Side-chain choices for a minibinder against an N-acetyltransferase

The starting design is a 63-residue minibinder that lays its fourth strand alongside a strand of its target, an N-acetyltransferase from Bacillota, while its other strands face the target's helices. All structures and binding changes here are computed predictions, not measurements.

Target sequence: MIITTSRWYQDLDVCKQVDNRDKPYDTELLHSMYDYLCAHGDCYYIEYNGVLVGDVSLRDSGEIAIVICKEYQNKHIGRRCVIDMLKLAKEKEMAKVTANIYSFNAQSRRMFLSVGFRQTDEEWYEYAL

Starting binder: MLKLIDISTYKEKLDGKTYILIDITMDEGNTWYIPIIEIEIDKNGKIKIYVRLLKLRKKEDLN

Co-folded model of the target and the binder:
Amino acid sequence: MIITTSRWYQDLDVCKQVDNRDKPYDTELLHSMYDYLCAHGDCYYIEYNGVLVGDVSLRDSGEIAIVICKEYQNKHIGRRCVIDMLKLAKEKEMAKVTANIYSFNAQSRRMFLSVGFRQTDEEWYEYAL
Amino acid sequence: MLKLIDISTYKEKLDGKTYILIDITMDEGNTWYIPIIEIEIDKNGKIKIYVRLLKLRKKEDLN
């Protein structure tokens, strides 16, 4: 079941990074979120050396989102997944990819900048394809 | 059947270490298989080599 493999949404630091939440995600919220992402784009679990460690999505609009469990952050996983989503976006002939990253999420902002995204608004980043 | 999508090399710096990564991206339809050769060089010049596997698995297949 998707919920039992999505342990990263039970970590409060991750919840804060993703949606500015101070509480873990409940089962209903997770199902609703995954249903939306799968219906309006491509959504993937991230498996690293046999361990599910997060998810990444590319919406039909070109918006990307990525979540990595705390224990696997700082292993280059997020950067590589974002690069792979840029390849998917180019294959889909999108003009750009966008990301919304909260101001307090410095780690994510540095990662997206390192990939080549540029900041276009206080919390918005873009990569031209 | 696996379809080769890309072979890419990257150089990254993280936490005072330099990484050279060779990623082989392959597509099986519902799963991207990305074997990675990772060469880690620490600040003292010590080299470690790892082989890792990254997969991107479509959530639709995990209902």

Binder residues 53, 55, 57 and 59 form backbone hydrogen bonds with target Asn49, Glu47, Tyr45 and Cys43, respectively. Between these rungs, binder Leu54 and Leu56 make nonpolar contacts. The other strands reach the target's loop residue His76 and helical residues including Arg80 and Lys87.

Every substitution is in the binder. Each variant is built from and compared with the parent sequence, meaning the best design so far, and only improvements carry forward.

Does changing glutamate 60 to leucine cost anything in binding?

Result: Yes, predicted binding falls. Glu60 sits in a binder loop with no steady target contact, yet the variant cannot be placed reliably on the target. The contacts do not explain the loss.

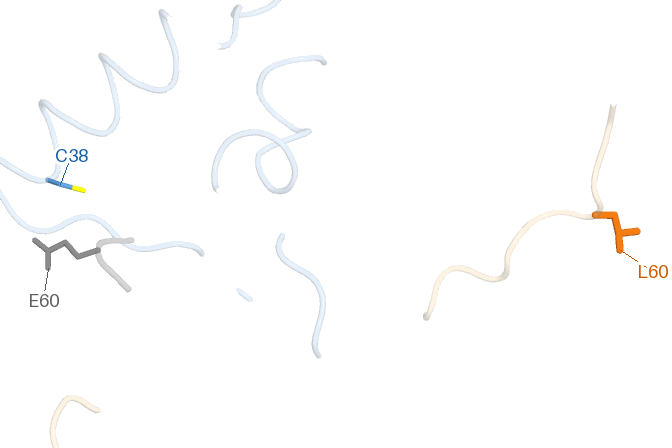
Glutamate 60 to leucine, overlaid on the parent's pose near target Cys38, with the old side chain gray, the new one orange and target residues blue. Only one of the repeated predictions is pictured each time, with dashes for its possible hydrogen bonds; the text goes by what most predictions agree on, which may be fewer bonds.

Do tyrosine 19 to histidine and lysine 55 to threonine together improve or worsen binding?

Result: They are predicted to worsen it. In the parent, second-strand Tyr19 rests against target His76 and fourth-strand Lys55 forms a salt bridge with target Glu47. The variant has no dependable docking arrangement. Losing the charge pair may contribute, but either substitution could be responsible.

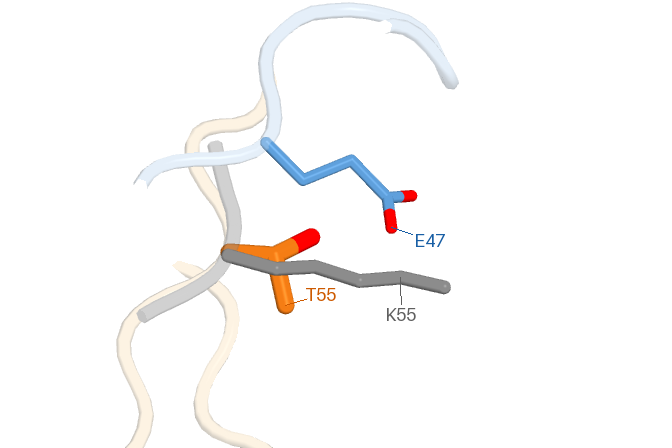
Lysine 55 to threonine, overlaid on the parent's pose beside target Glu47.

Is the arginine 57 to lysine variant better, worse or tied?

Result: Tied, in the prediction. Lysine keeps the backbone hydrogen bond to target Tyr45 and the salt bridge to target Glu47, so either positive side chain seems to serve. Binder Asp23 also pairs with target Arg80, without net benefit.

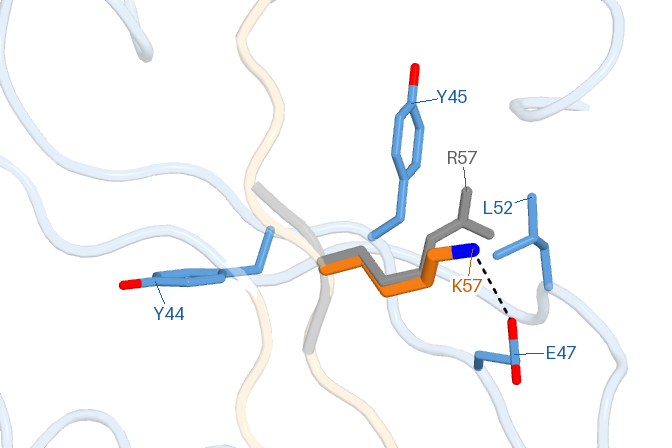
Arginine 57 to lysine, with target Tyr44, Tyr45 and Glu47.

Is leucine 14 to glutamine bad news for binding?

Result: No, the prediction is neither good nor bad. On the first strand, leucine's packing against target His76 gives way to a hydrogen bond with the same residue, apparently an even trade.

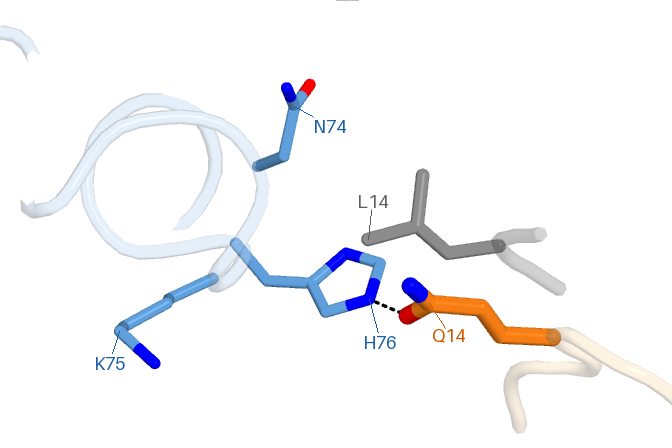
Leucine 14 to glutamine, with target Asn74, Lys75 and His76.

Is binding worse or better with glutamate 12 to arginine plus lysine 55 to leucine?

Result: Worse, as modelled. First-strand Glu12 hydrogen bonds to target His76 and pairs with target Arg79 in the parent, while Lys55 pairs with target Glu47. The variant's placement is uncertain. Reversing one charge and removing the other plausibly spoils both pairings, though their effects cannot be separated.

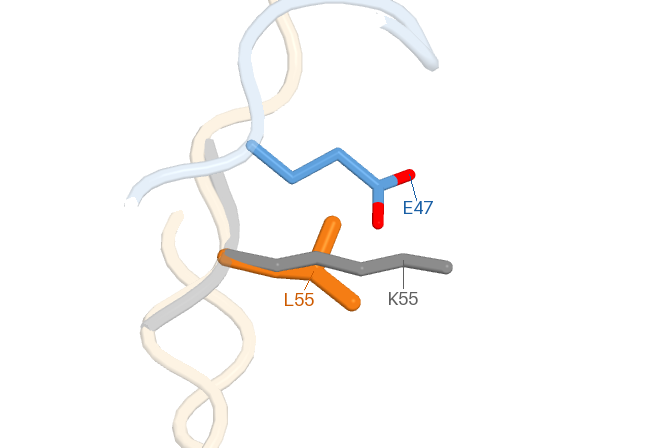
Lysine 55 to leucine, beside target Glu47.

What happens to binding if arginine 52 changes to leucine?

Result: Predicted binding stays put. This fourth-strand position still lies against target Tyr48 but loses its hydrogen bond there, suggesting that arginine's bond adds little.

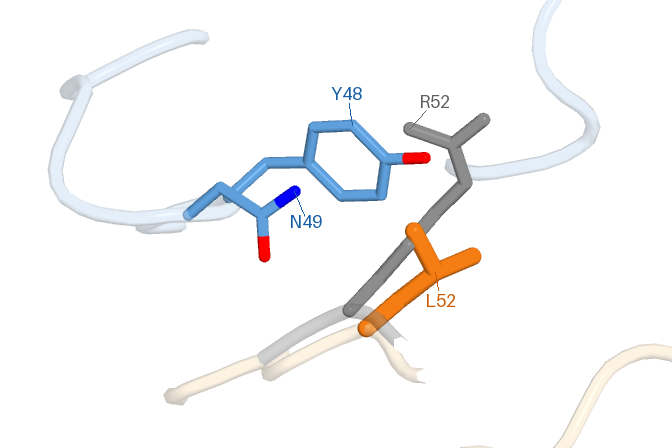
Arginine 52 to leucine, with target Tyr48 and Asn49.

Does leucine 21 to tyrosine cost any binding?

Result: No, it gains predicted binding and joins the parent sequence. Leu21, on the second strand, only grazes target Arg80, whereas the longer tyrosine reaches target His76, whose ring is a reasonable partner for an aromatic side chain. Binder Asp23 also gains a salt bridge with target Arg80, and binder Leu56 meets target Cys81, so some benefit may be indirect.

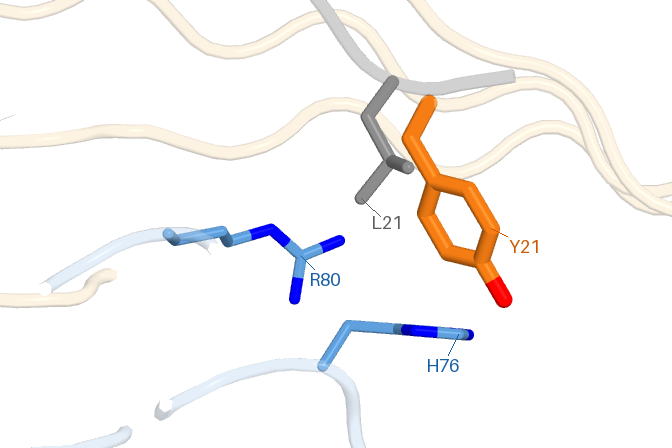
Leucine 21 to tyrosine, with target His76 and Arg80.

Do aspartate 6 to phenylalanine and lysine 59 to valine improve or worsen binding?

Result: They improve it in the prediction, and both carry forward. On the first strand, Phe6 gives up a salt bridge to target Lys87 but still lies against that residue. In the loop after the fourth strand, Val59 keeps lysine's backbone bond and its contacts with target Tyr34, Cys38, Cys43, Tyr44 and Tyr45. This largely nonpolar patch may prefer an uncharged occupant, but neither substitution is tested alone.

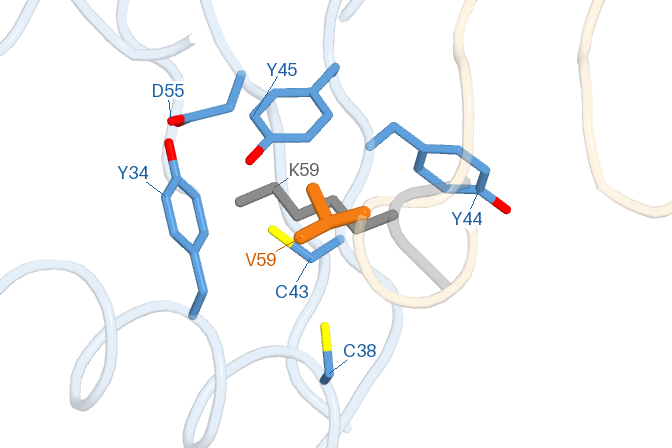
Lysine 59 to valine, among target Tyr34, Cys38, Cys43, Tyr44 and Tyr45.

Which tag fits the leucine 56 to valine variant: better, worse or tie?

Result: Worse, by the computation. Binder Leu56 reaches from the fourth strand to target Tyr44 and Ile46, while valine reaches only Tyr44. Being one carbon shorter, it probably underfills this hydrophobic site. Binder Asn63 also loses its contacts with target Ile2 and Tyr45.

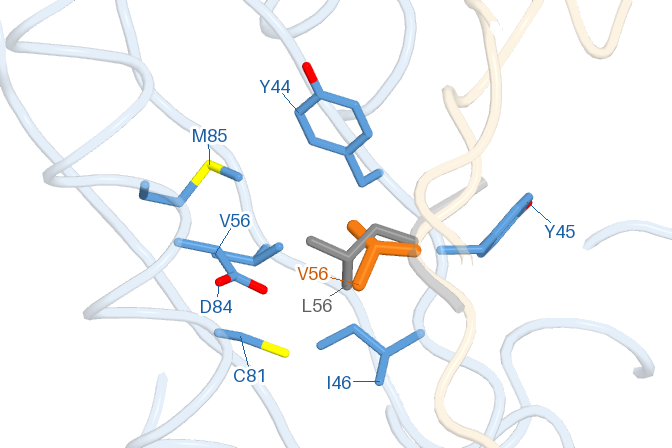
Leucine 56 to valine, with surrounding target residues including Tyr44, Ile46 and Cys81.

Would arginine 52 to histidine be bad news for binding?

Result: No, the prediction is good news, and His52 enters the parent sequence. Arg52 by now only leans on target Tyr48. Histidine touches and hydrogen bonds to both Tyr48 and its neighbor Asn49. Its compact ring can donate and accept hydrogen bonds, which seems to suit this polar pair.

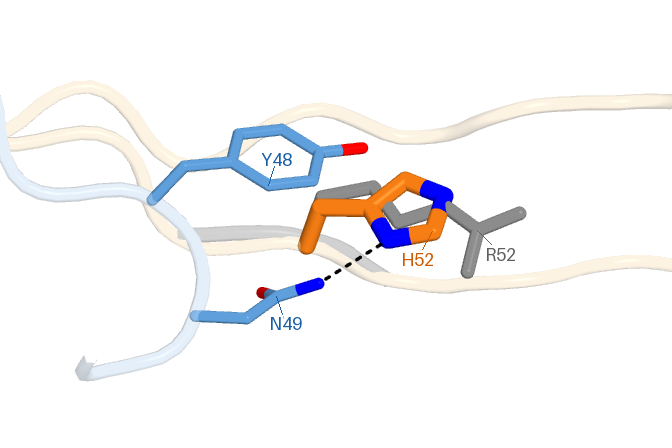
Arginine 52 to histidine, with target Tyr48 and Asn49.

Is binding worse or better with arginine 57 to isoleucine?

Result: Neither; predicted binding is about unchanged. Isoleucine loses the salt bridge to target Glu47 but still touches it and keeps the backbone bond to target Tyr45. Branched side chains like isoleucine favor strands, which may offset the missing charge.

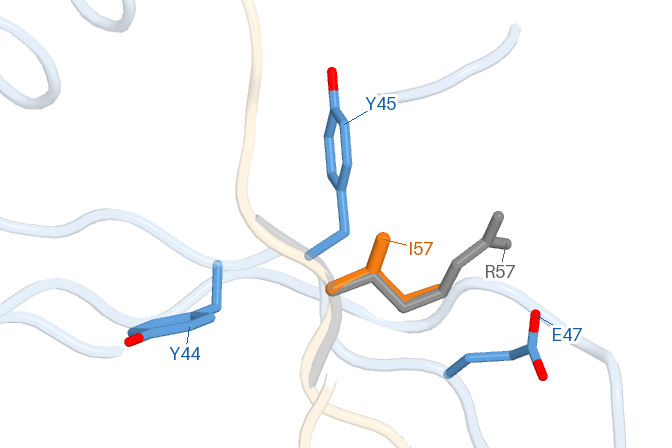
Arginine 57 to isoleucine, with target Tyr44, Tyr45 and Glu47.

Suppose glutamate 12 to arginine comes with leucine 54 to arginine. What happens to binding?

Result: Predicted binding decreases sharply, and the binder shifts on the target. Arg12 loses glutamate's hold on target His76 and finds no steady partner. Fourth-strand Leu54 sits against target Tyr48 and Arg80, but Arg54 ends up by target Tyr34 and Tyr45. Added positive charge near the target's arginine-bearing helix is a plausible cause, though the blame cannot be divided.

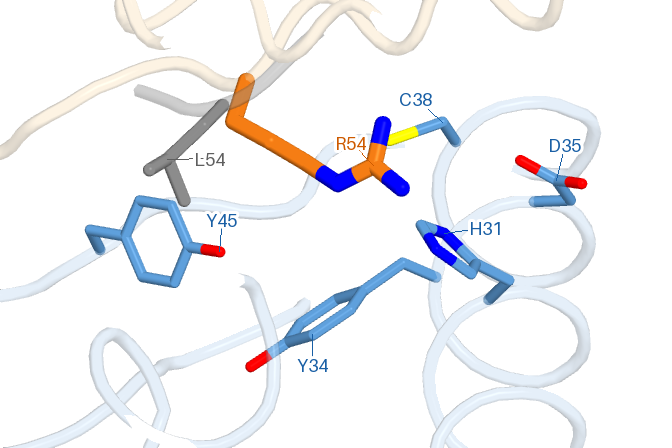
Leucine 54 to arginine, with the parent overlaid on the new pose near target Tyr34, Asp35 and Tyr45.

Is there a binding cost to changing aspartate 27 to lysine?

Result: No, binding is predicted to gain, and Lys27 is kept. Asp27, on the second strand, has no lasting target contact. Lysine is longer and oppositely charged, and its new salt bridge with Glu91 on the target helix likely helps. Binder Trp32 also gains a hydrogen bond to target Tyr44, and binder Leu56 meets target Val56.

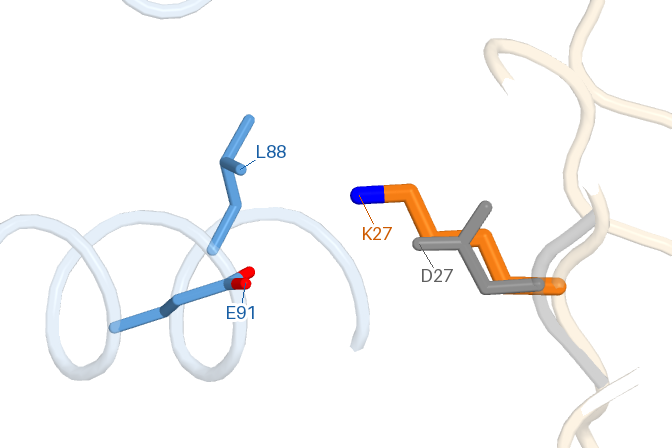
Aspartate 27 to lysine, with target Leu88 and Glu91.

In this new parent sequence, does arginine 57 to isoleucine improve or worsen binding?

Result: Neither; the prediction again looks neutral. Packing against target Glu47 replaces the salt bridge, and the backbone bond to target Tyr45 persists. The charge here appears dispensable.

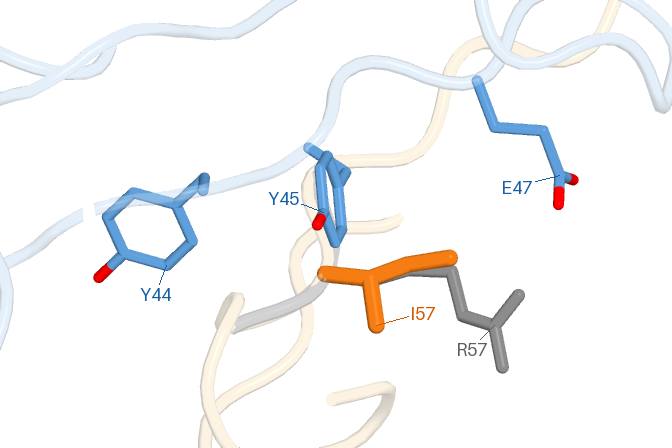
Arginine 57 to isoleucine, beside target Tyr44, Tyr45 and Glu47.

Does the asparagine 30 to histidine variant rate as better, worse or a tie?

Result: A predicted tie. Either side chain in this binder loop merely brushes target Tyr44. New contacts elsewhere, including binder Glu60 against target Cys38, bring no clear advantage.

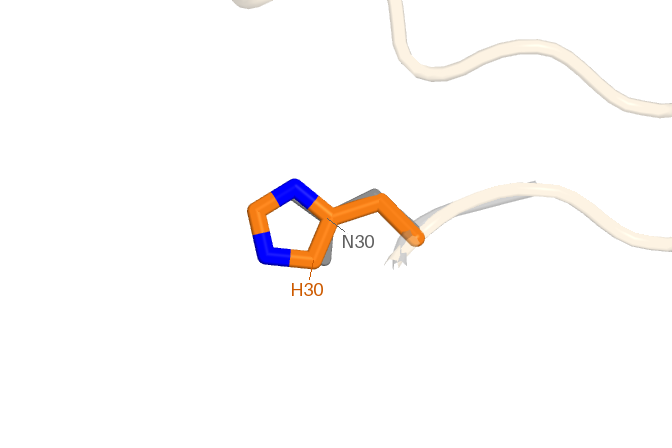
Asparagine 30 to histidine, with no target residue close enough to draw.

Is lysine 55 to arginine bad news for the interaction?

Result: No, it is computed to be neither good nor bad. Arginine preserves the positive charge and reproduces lysine's salt bridge, packing and backbone bond with target Glu47.

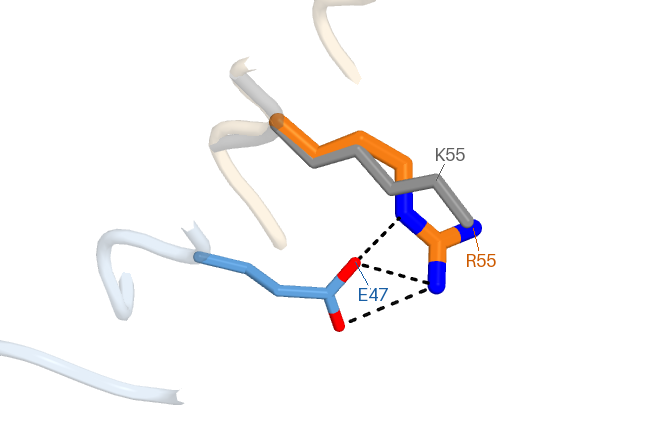
Lysine 55 to arginine, beside target Glu47.

Is binding worse or better with lysine 55 to histidine?

Result: Neither; modelled binding is much the same. Histidine keeps the backbone bond and replaces the salt bridge to target Glu47 with a hydrogen bond, so a polar partner may suffice without a full charge.

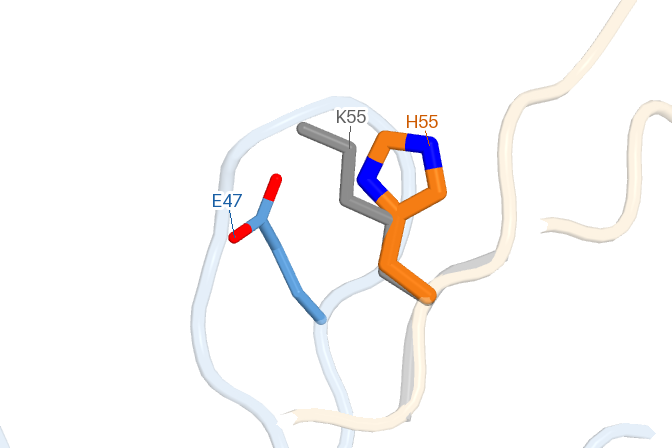
Lysine 55 to histidine, beside target Glu47.

What happens to binding on changing histidine 52 to leucine?

Result: Predicted binding decreases. Leucine still touches target Asn49, but its side chain cannot hydrogen bond to that residue or to target Tyr48. Since leucine ties with arginine earlier and histidine beats both, bonding to the two target residues together is probably what sets histidine apart.

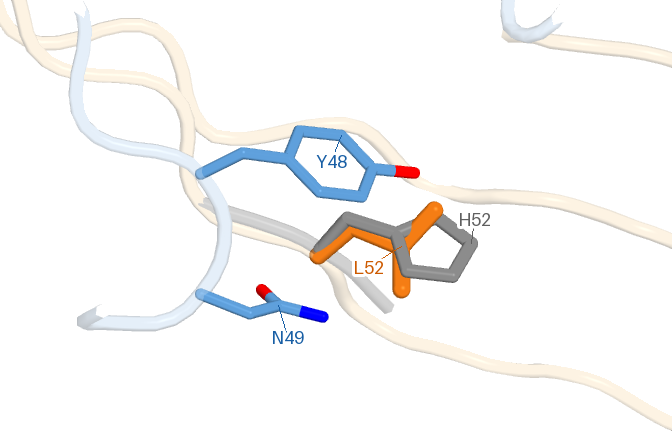
Histidine 52 to leucine, with target Tyr48 and Asn49.

Do phenylalanine 6 to aspartate and valine 59 to proline cost anything in binding?

Result: No cost; predicted binding holds. Asp6 restores the salt bridge with target Lys87. Pro59, which has no backbone amide hydrogen, loses the bond to target Cys43 and touches only target Tyr45. Elsewhere, binder Asp23 replaces Glu12 at target His76, and binder Ser8 bonds to target Arg80. These gains and losses may cancel.

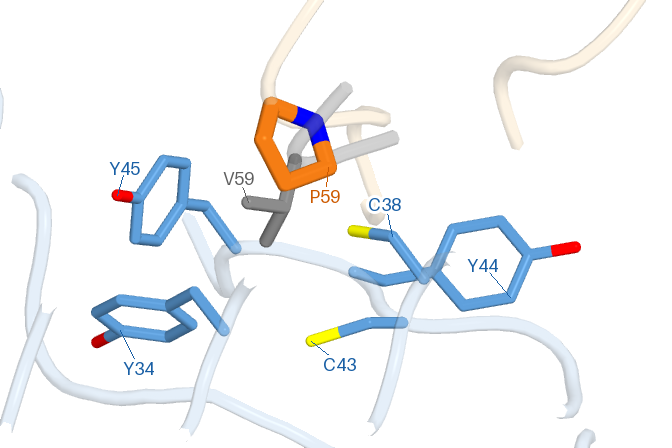
Valine 59 to proline, among target Tyr34, Cys38, Cys43, Tyr44 and Tyr45.

The best design overall combines aspartate 6 to phenylalanine, leucine 21 to tyrosine, aspartate 27 to lysine, arginine 52 to histidine and lysine 59 to valine. Its predicted binding is far better than the starting design's, and its interface is modelled with confidence.

Final binder: MLKLIFISTYKEKLDGKTYIYIDITMKEGNTWYIPIIEIEIDKNGKIKIYVHLLKLRKVEDLN

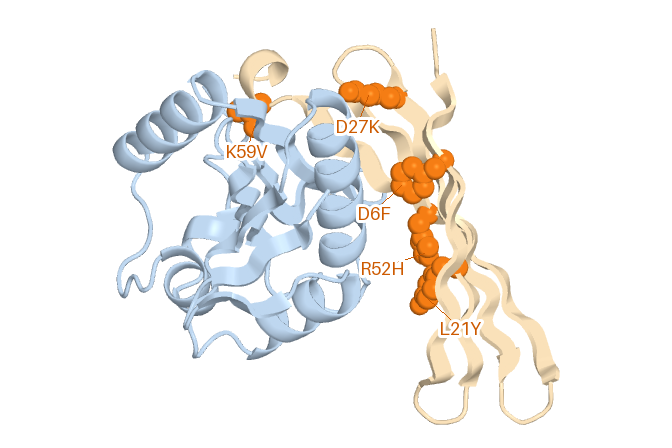
The final complex, with the target pale blue, the binder pale orange and side chains that differ from the start as orange spheres.

Against this target, the predictions favor a binder strand paired with the target's backbone around Tyr45, Glu47 and Asn49. Along that strand they favor histidine at 52 for its hydrogen bonds, leucine retained at 54, a partner for target Glu47 at 55 (lysine, arginine or histidine), and leucine's hydrophobic reach at 56. Position 57 accepts arginine, lysine or isoleucine. Elsewhere they favor tyrosine at 21 against target His76 and a positive side chain at 27 facing target Glu91. Binder Phe6 and Val59 help as a pair, although aspartate and proline together do about as well.

The predictions disfavor shortening binder Leu56, replacing His52 with a nonpolar side chain, and putting leucine at 60. On evidence from paired substitutions only, they also caution against threonine or leucine at 55, histidine at 19 and, above all, arginines at both 12 and 54.